# Side-chain swaps in a nanobody against ALG13

A tyrosine on a helix of ALG13, a UDP-N-acetylglucosamine transferase subunit, offered a binder both an aromatic ring to lean on and a hydrogen-bonding partner. A 118-residue nanobody was modelled against the surface around it.

Target sequence: MTLIKKKIFVTVGTTKFDELIKTVLSSEVLEILSSKGYNEIILQIGKTLFIPNCTPRYGFVNIEYFNLNANITKYIENTDLIISHAGAGSILDASENKKDLIVVANQSLMDNHQLELAEELYKNKHLYYCTCETLLNTIQTMNFAELKPFVNYKSKHIAKLIDKIMGFSF

Starting nanobody: DVQLVESGGGLVQPGGSLRLSCVASGFRIRNYLVGWVRQAPGKGLEWVSEIGLVGLAYYADSVKGRFAISRDNAKNTLYLQMNRLKPEDTAVYYCARGEPTPLEFVYAGQGTQVTVSS

Structure prediction before any mutation:
Amino acid sequence: MTLIKKKIFVTVGTTKFDELIKTVLSSEVLEILSSKGYNEIILQIGKTLFIPNCTPRYGFVNIEYFNLNANITKYIENTDLIISHAGAGSILDASENKKDLIVVANQSLMDNHQLELAEELYKNKHLYYCTCETLLNTIQTMNFAELKPFVNYKSKHIAKLIDKIMGFSF
Amino acid sequence: DVQLVESGGGLVQPGGSLRLSCVASGFRIRNYLVGWVRQAPGKGLEWVSEIGLVGLAYYADSVKGRFAISRDNAKNTLYLQMNRLKPEDTAVYYCARGEPTPLEFVYAGQGTQVTVSS
């Protein structure tokens, strides 16, 4: 199990969600992710003054960050696990690229309807959905082989499923 | 030790109201999808309502418009306001916690009896 190491993309989009960035970069989370075969992490930290510590550590040979980038699709395409604050675009991009996805709710945003899609997909066993406080336990116990594939990329079927989940049907 | 303690049930006439409470200990309810299930006499469990991590509420069709779920994270307490109660709402009501992994709901309490009868 040492031939190919896996990569992680963490994104908060254009928002400020420093708690997620700090939680993912904690020693406990990095150690468990390393034990599961991940050794590189790239973080989009959004609109914040926080500067994460990117010193290689806990089995990670590359830790990088950026604040904002118009072309995040390449980061999604080039990684194996996405940990996201969950704009609908990030969920759809990860699904289209068949990436493992953990959505972490930003609880400073009451009635955040962007998370309705994440909650529906979680209920249908397509992704994991948690908070910063439960992220470690989620990573410890997750098994993406047990999730149902969300496989109708780039099709009318994906659009119809989203419409059905959002309560728009004809 | 995860505990969920339901209260607020009772005997009420059709059309009446009750407010159920569920006090959680051993975990913070803010971190989980939490909700209510019920079991009528001689029947299986029926999902009633749940509230998500950012306060989005979901309801079974049979209670939509009559029941309102809410929570108070500071009190670690989940509520179910039940209005316009019908005899069909007679059941033991259980508070339930959704697990991030495995993707299951669990219940740990004894439940609270709601009886709607003339």

That tyrosine, target Y122, met binder L33, E99 and L103, while target K123 and E133 formed salt bridges with the nanobody. Numbering runs sequentially along each chain and follows no antibody scheme. All structures were predicted, and each effect was computed from the modelled interface rather than measured. Each mutant was compared with the baseline, the best design up to that point.

## V54M

V54M in the binder was expected to lower affinity. V54 had touched target N112 and L115 and shared a backbone hydrogen bond with D111. The mutant could not be placed reliably, so its contacts offered no explanation, and valine stayed.

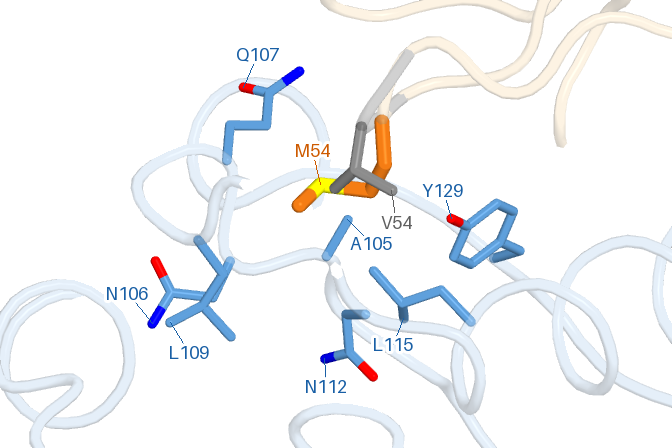
V54M, with the old side chain in gray, the new one in orange, and target residues including N112 and L115 in blue. Each close-up shows one of several predicted models, with close polar atoms joined by dashes; the text follows the consensus of the predictions, so the two can differ.

## L33W

Predicted binding strength for L33W seemed far lower than for the baseline. Binder L33 had rested against target Y122 and Y129. Tryptophan may have been too bulky there, but no dependable model of the complex emerged to show it. The swap was dropped.

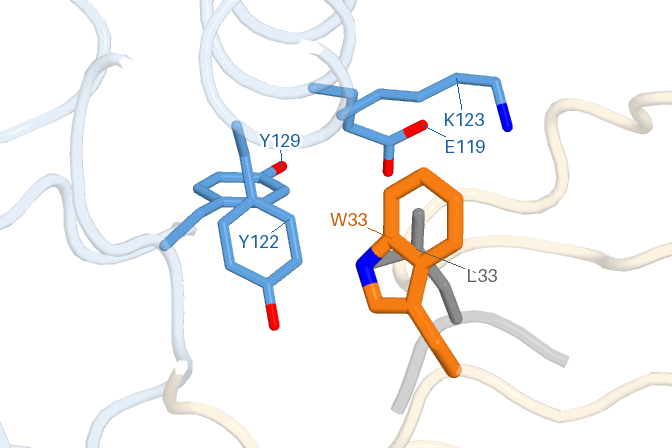
L33W beside target E119, Y122, K123 and Y129.

## L33F

For the L33F mutant, modelled binding improved. Phenylalanine kept both target tyrosines in contact and also reached E119. A single flat ring plausibly filled this space better than leucine, without the bulk of tryptophan. F33 entered the baseline.

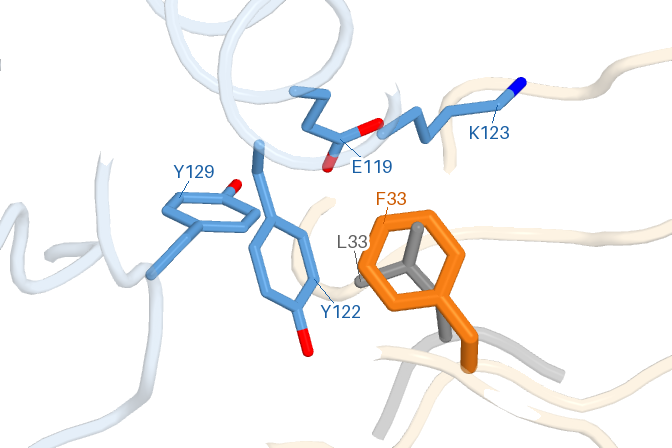
L33F among target E119, Y122, K123 and Y129.

## V54Q

Between V54Q and the baseline, a large predicted advantage went to the baseline. Valine had lain against target N112 and L115. A polar amide may be a poor neighbor for that leucine, though the mutant's position was too uncertain to tell. Valine remained.

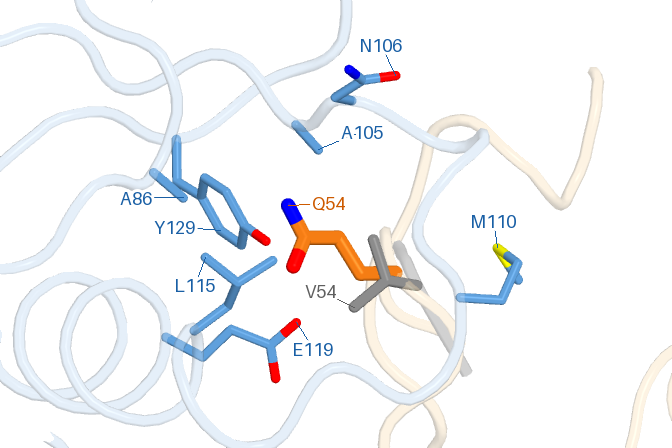
V54Q near target A105, N106, L115 and E119.

## N31S

With N31S, computed affinity was greatly diminished. Binder N31 had hydrogen-bonded to target T131 and E133 and touched T134. The mutant gave no trustworthy arrangement, but serine was probably too short to replace an amide that engaged both partners. N31 was kept.

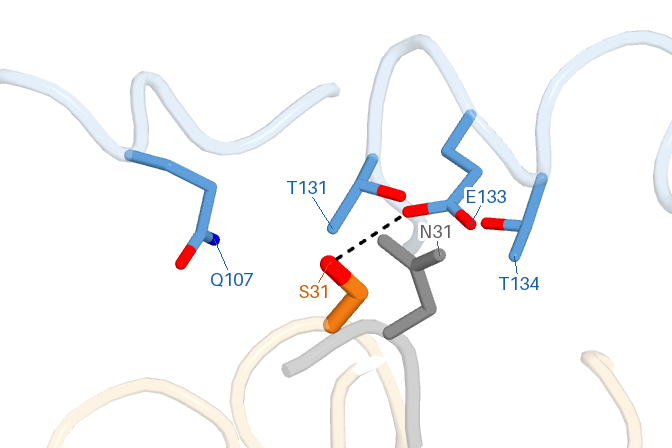
N31S with target Q107, T131, E133 and T134.

## V54M alongside F33

Given V54M, the mutant was expected to surpass the baseline in binding. Where valine had touched target N112 and L115, the longer, flexible methionine lay along A105, N106, Q107 and L115. Binder Y58 stopped packing against target E119, but M54 was carried forward.

The same swap had ranked worse with leucine at binder position 33, so its predicted effect depended on the rest of the design.

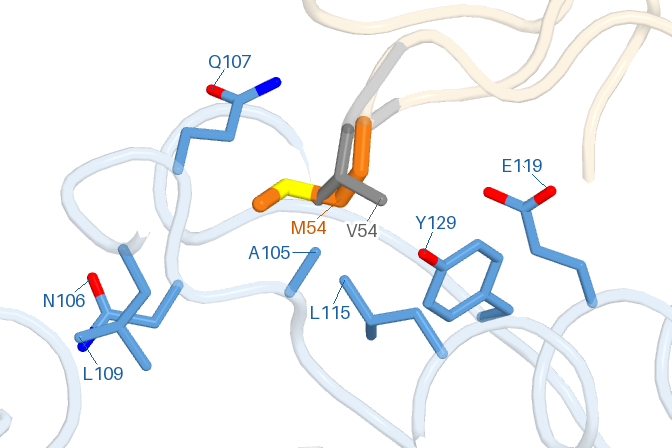
V54M in the F33 background, with target A105, N106, Q107 and L115.

## M54S

M54S in the binder was expected to lower affinity sharply. Serine kept target L115 and gained hydrogen bonds to E119, but gave up A105, N106 and Q107. The polar bonds apparently could not repay the lost packing, and M54 stayed.

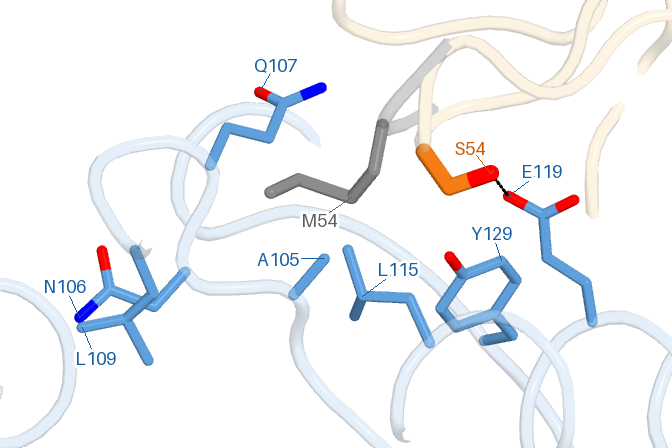
M54S beside target A105, N106, Q107, L115 and E119.

## T101V

Modelled binding for T101V seemed much weaker than for the baseline. Binder T101 had nestled against target Y128, T138, T141 and M142, hydrogen-bonding to T141. Valine, similar in shape but lacking the hydroxyl, kept only Y128, and binder Y58 lost target K123. The hydroxyl may have held this loop in place, and threonine remained.

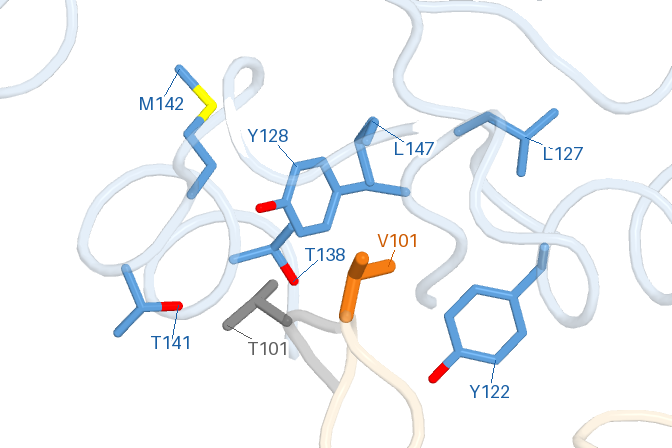
T101V among target Y128, T138, T141 and M142.

## P102K

For the P102K mutant, binding was predicted to improve. Proline had leaned on target K125, whereas lysine only grazed Y122. The gains came nearby: binder E99 made a backbone hydrogen bond to target Y122, binder P100 met target C130, and binder L103 met target K125. Removing a rigid proline perhaps let the loop settle. K102 joined the baseline.

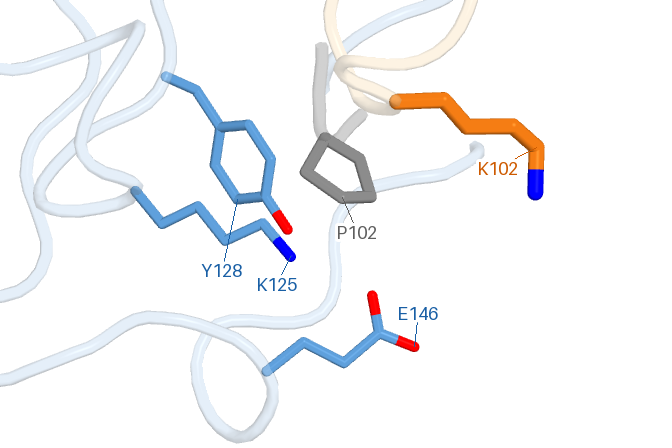
P102K near target K125, Y128 and E146.

## L103F

L103F against the baseline gave the predicted advantage to the mutant. Leucine had touched target Y122, K123 and K125. Phenylalanine traded K123 for Y128 and L147, suggesting that its ring reached a more hydrophobic patch. F103 was adopted.

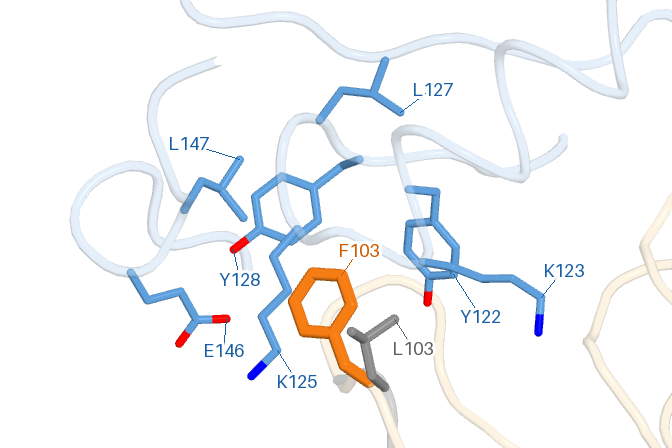
L103F with target Y122, K123, K125, Y128 and L147.

## F103V

With F103V, computed affinity fell below that of the baseline. Valine lost target Y128 and L147 and returned to Y122, K123 and K125, while binder P100 left target C130. Valine seemed too short to span the patch, so F103 stayed.

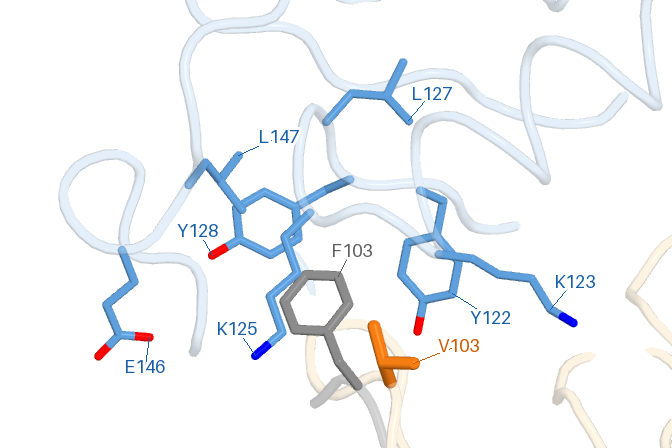
F103V beside target Y122, K123, K125, Y128 and L147.

## R30S

Given R30S, the mutant was expected to roughly equal the baseline in binding. Serine lost the salt bridge to target E133 but kept the backbone hydrogen bond to Q107, and binder E99 gained a hydrogen bond to target N137. The bridge may have been dispensable because binder R28 also paired with E133. The baseline kept R30.

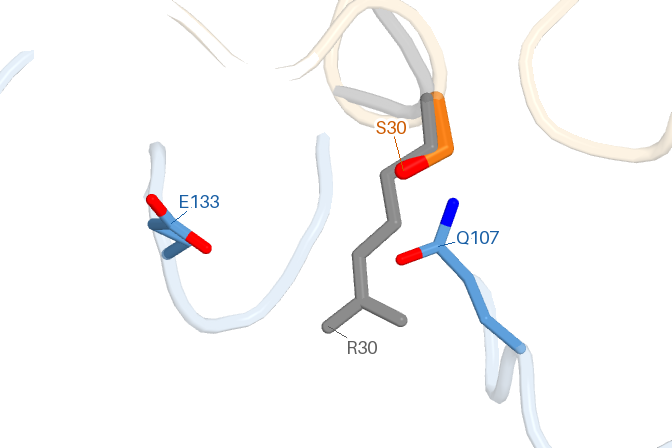
R30S with target Q107 and E133.

## F103P

F103P in the binder was expected to reduce affinity. Proline touched target Y122, K123 and K125 but missed Y128 and L147. Elsewhere, binder Y58 shifted its packing from target K123 to E119, binder P100 moved from target C130 to N137, and binder E104 gained a salt bridge to target K125. These adjustments apparently did not make up for the aromatic ring, which was retained.

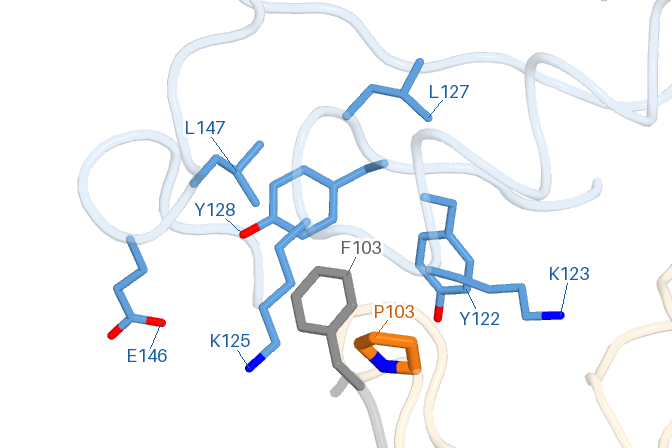
F103P among target Y122, K123, K125, Y128 and L147.

## L53G

Predicted binding strength for L53G seemed lower than for the baseline. Binder L53 had covered target Y129, C130 and T131, with backbone hydrogen bonds to Q107 and E119. Glycine held no lasting contact, and binder M54 lost target N106, although binder E99 gained a bond to target N137. The leucine side chain probably steadied its own backbone, and it stayed.

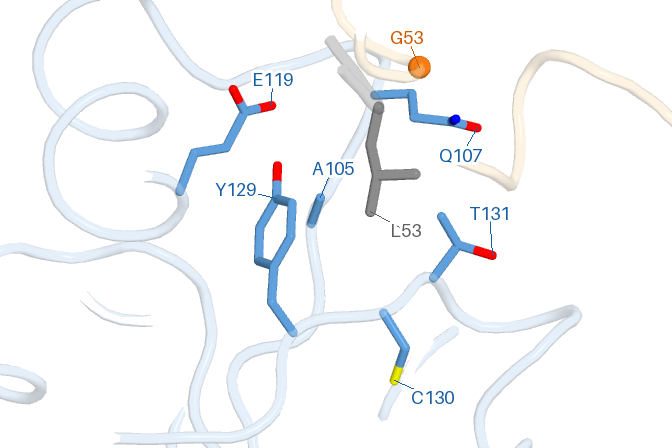
L53G beside target Q107, E119, Y129, C130 and T131.

## F33W

For the F33W mutant, modelled binding deteriorated. Tryptophan kept target E119 and Y122 but exchanged Y129 for K123. Binder L56 came to touch target E119, while binder L53 lost its backbone bond to that residue. Tryptophan had now trailed both leucine and phenylalanine, consistent with a size limit. F33 remained.

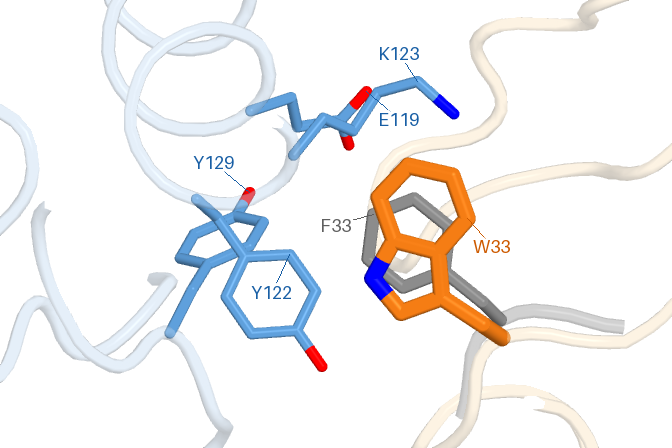
F33W with target E119, Y122, K123 and Y129.

## F103I

Between F103I and the baseline, predicted binding favored the baseline. Isoleucine met target Y122, K123 and K125 but, like leucine, valine and proline, missed Y128 and L147. Hydrophobic character alone seemed insufficient without the ring's reach, and the swap was set aside.

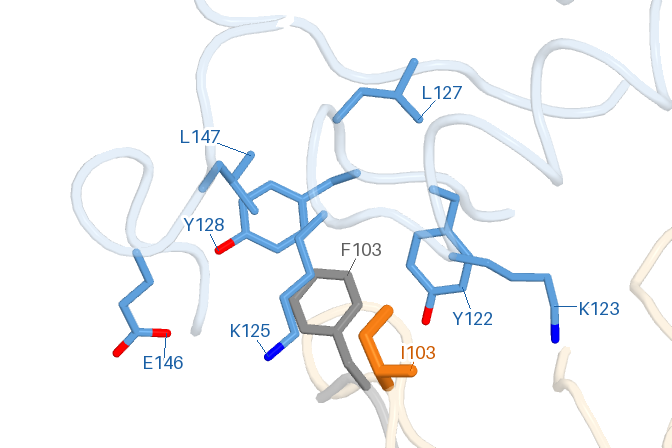
F103I near target Y122, K123, K125, Y128 and L147.

## E50W

With E50W, predicted affinity dropped steeply. Binder E50 had formed a salt bridge with target K123, which tryptophan merely lay against. Binder L56 gained contact with target E119, and binder P100 lost target T138. The missing charge pair was a likely cause, though added bulk may have contributed. E50 was kept.

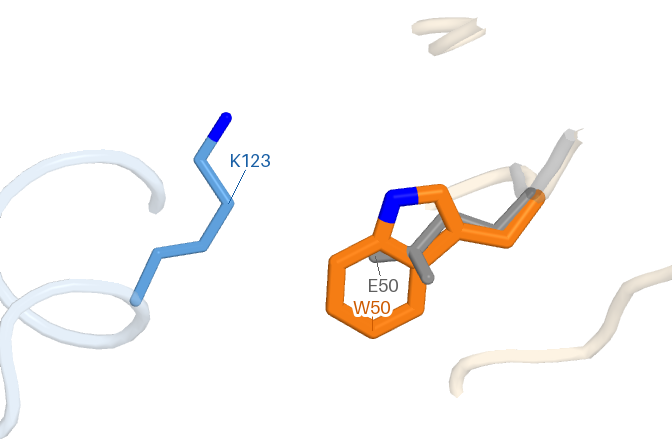
E50W beside target K123.

## T101L

Given T101L, the mutant was expected to fall far short of the baseline in binding. Leucine still touched target Y128, T138, T141 and M142, but lacked the hydrogen bond to T141, and binder P100 lost target C130 and T138. Together with T101V, this pointed to a need for the hydroxyl. T101 stayed.

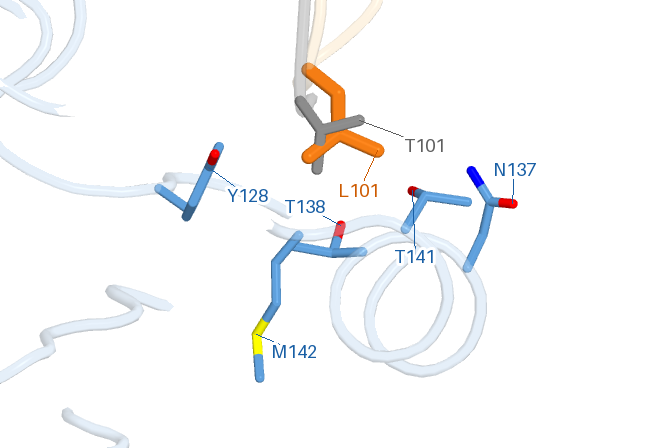
T101L among target Y128, T138, T141 and M142.

## L33F, V54M, P102K and L103F together

The best design carried these four swaps. It ranked far above the start in predicted binding, and its interface was modelled with confidence.

Final nanobody: DVQLVESGGGLVQPGGSLRLSCVASGFRIRNYFVGWVRQAPGKGLEWVSEIGLMGLAYYADSVKGRFAISRDNAKNTLYLQMNRLKPEDTAVYYCARGEPTKFEFVYAGQGTQVTVSS

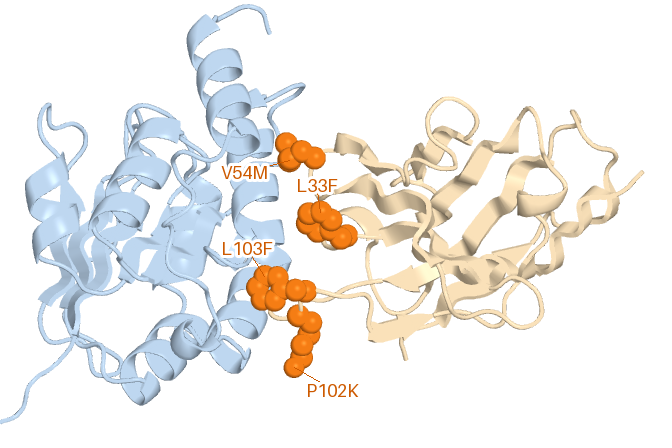
The final complex, with the target in pale blue, the binder in pale orange, and the side chains that differ from the start as orange spheres.

## What this target wanted from a binder

The predictions favored hydrophobic side chains fitted to each spot. Phenylalanine suited binder position 33, against target Y122 and Y129, and position 103, where it reached target Y128 and L147. Leucine at binder position 53 covered target Y129 to T131, and methionine at 54 followed the target loop from A105 to Q107, though it helped only once F33 was present.

They also favored specific polar partners: binder N31 with target T131 and E133, binder E50 with target K123, and the hydroxyl of binder T101 with target T141. Binder position 30 tolerated serine, and position 102 did better with lysine than proline despite little direct contact.

The binder swaps to avoid, by these predictions, were tryptophan at 33 or 50, serine at 31, glycine at 53, serine or glutamine at 54, nonpolar replacements at 101, and aliphatic residues at 103.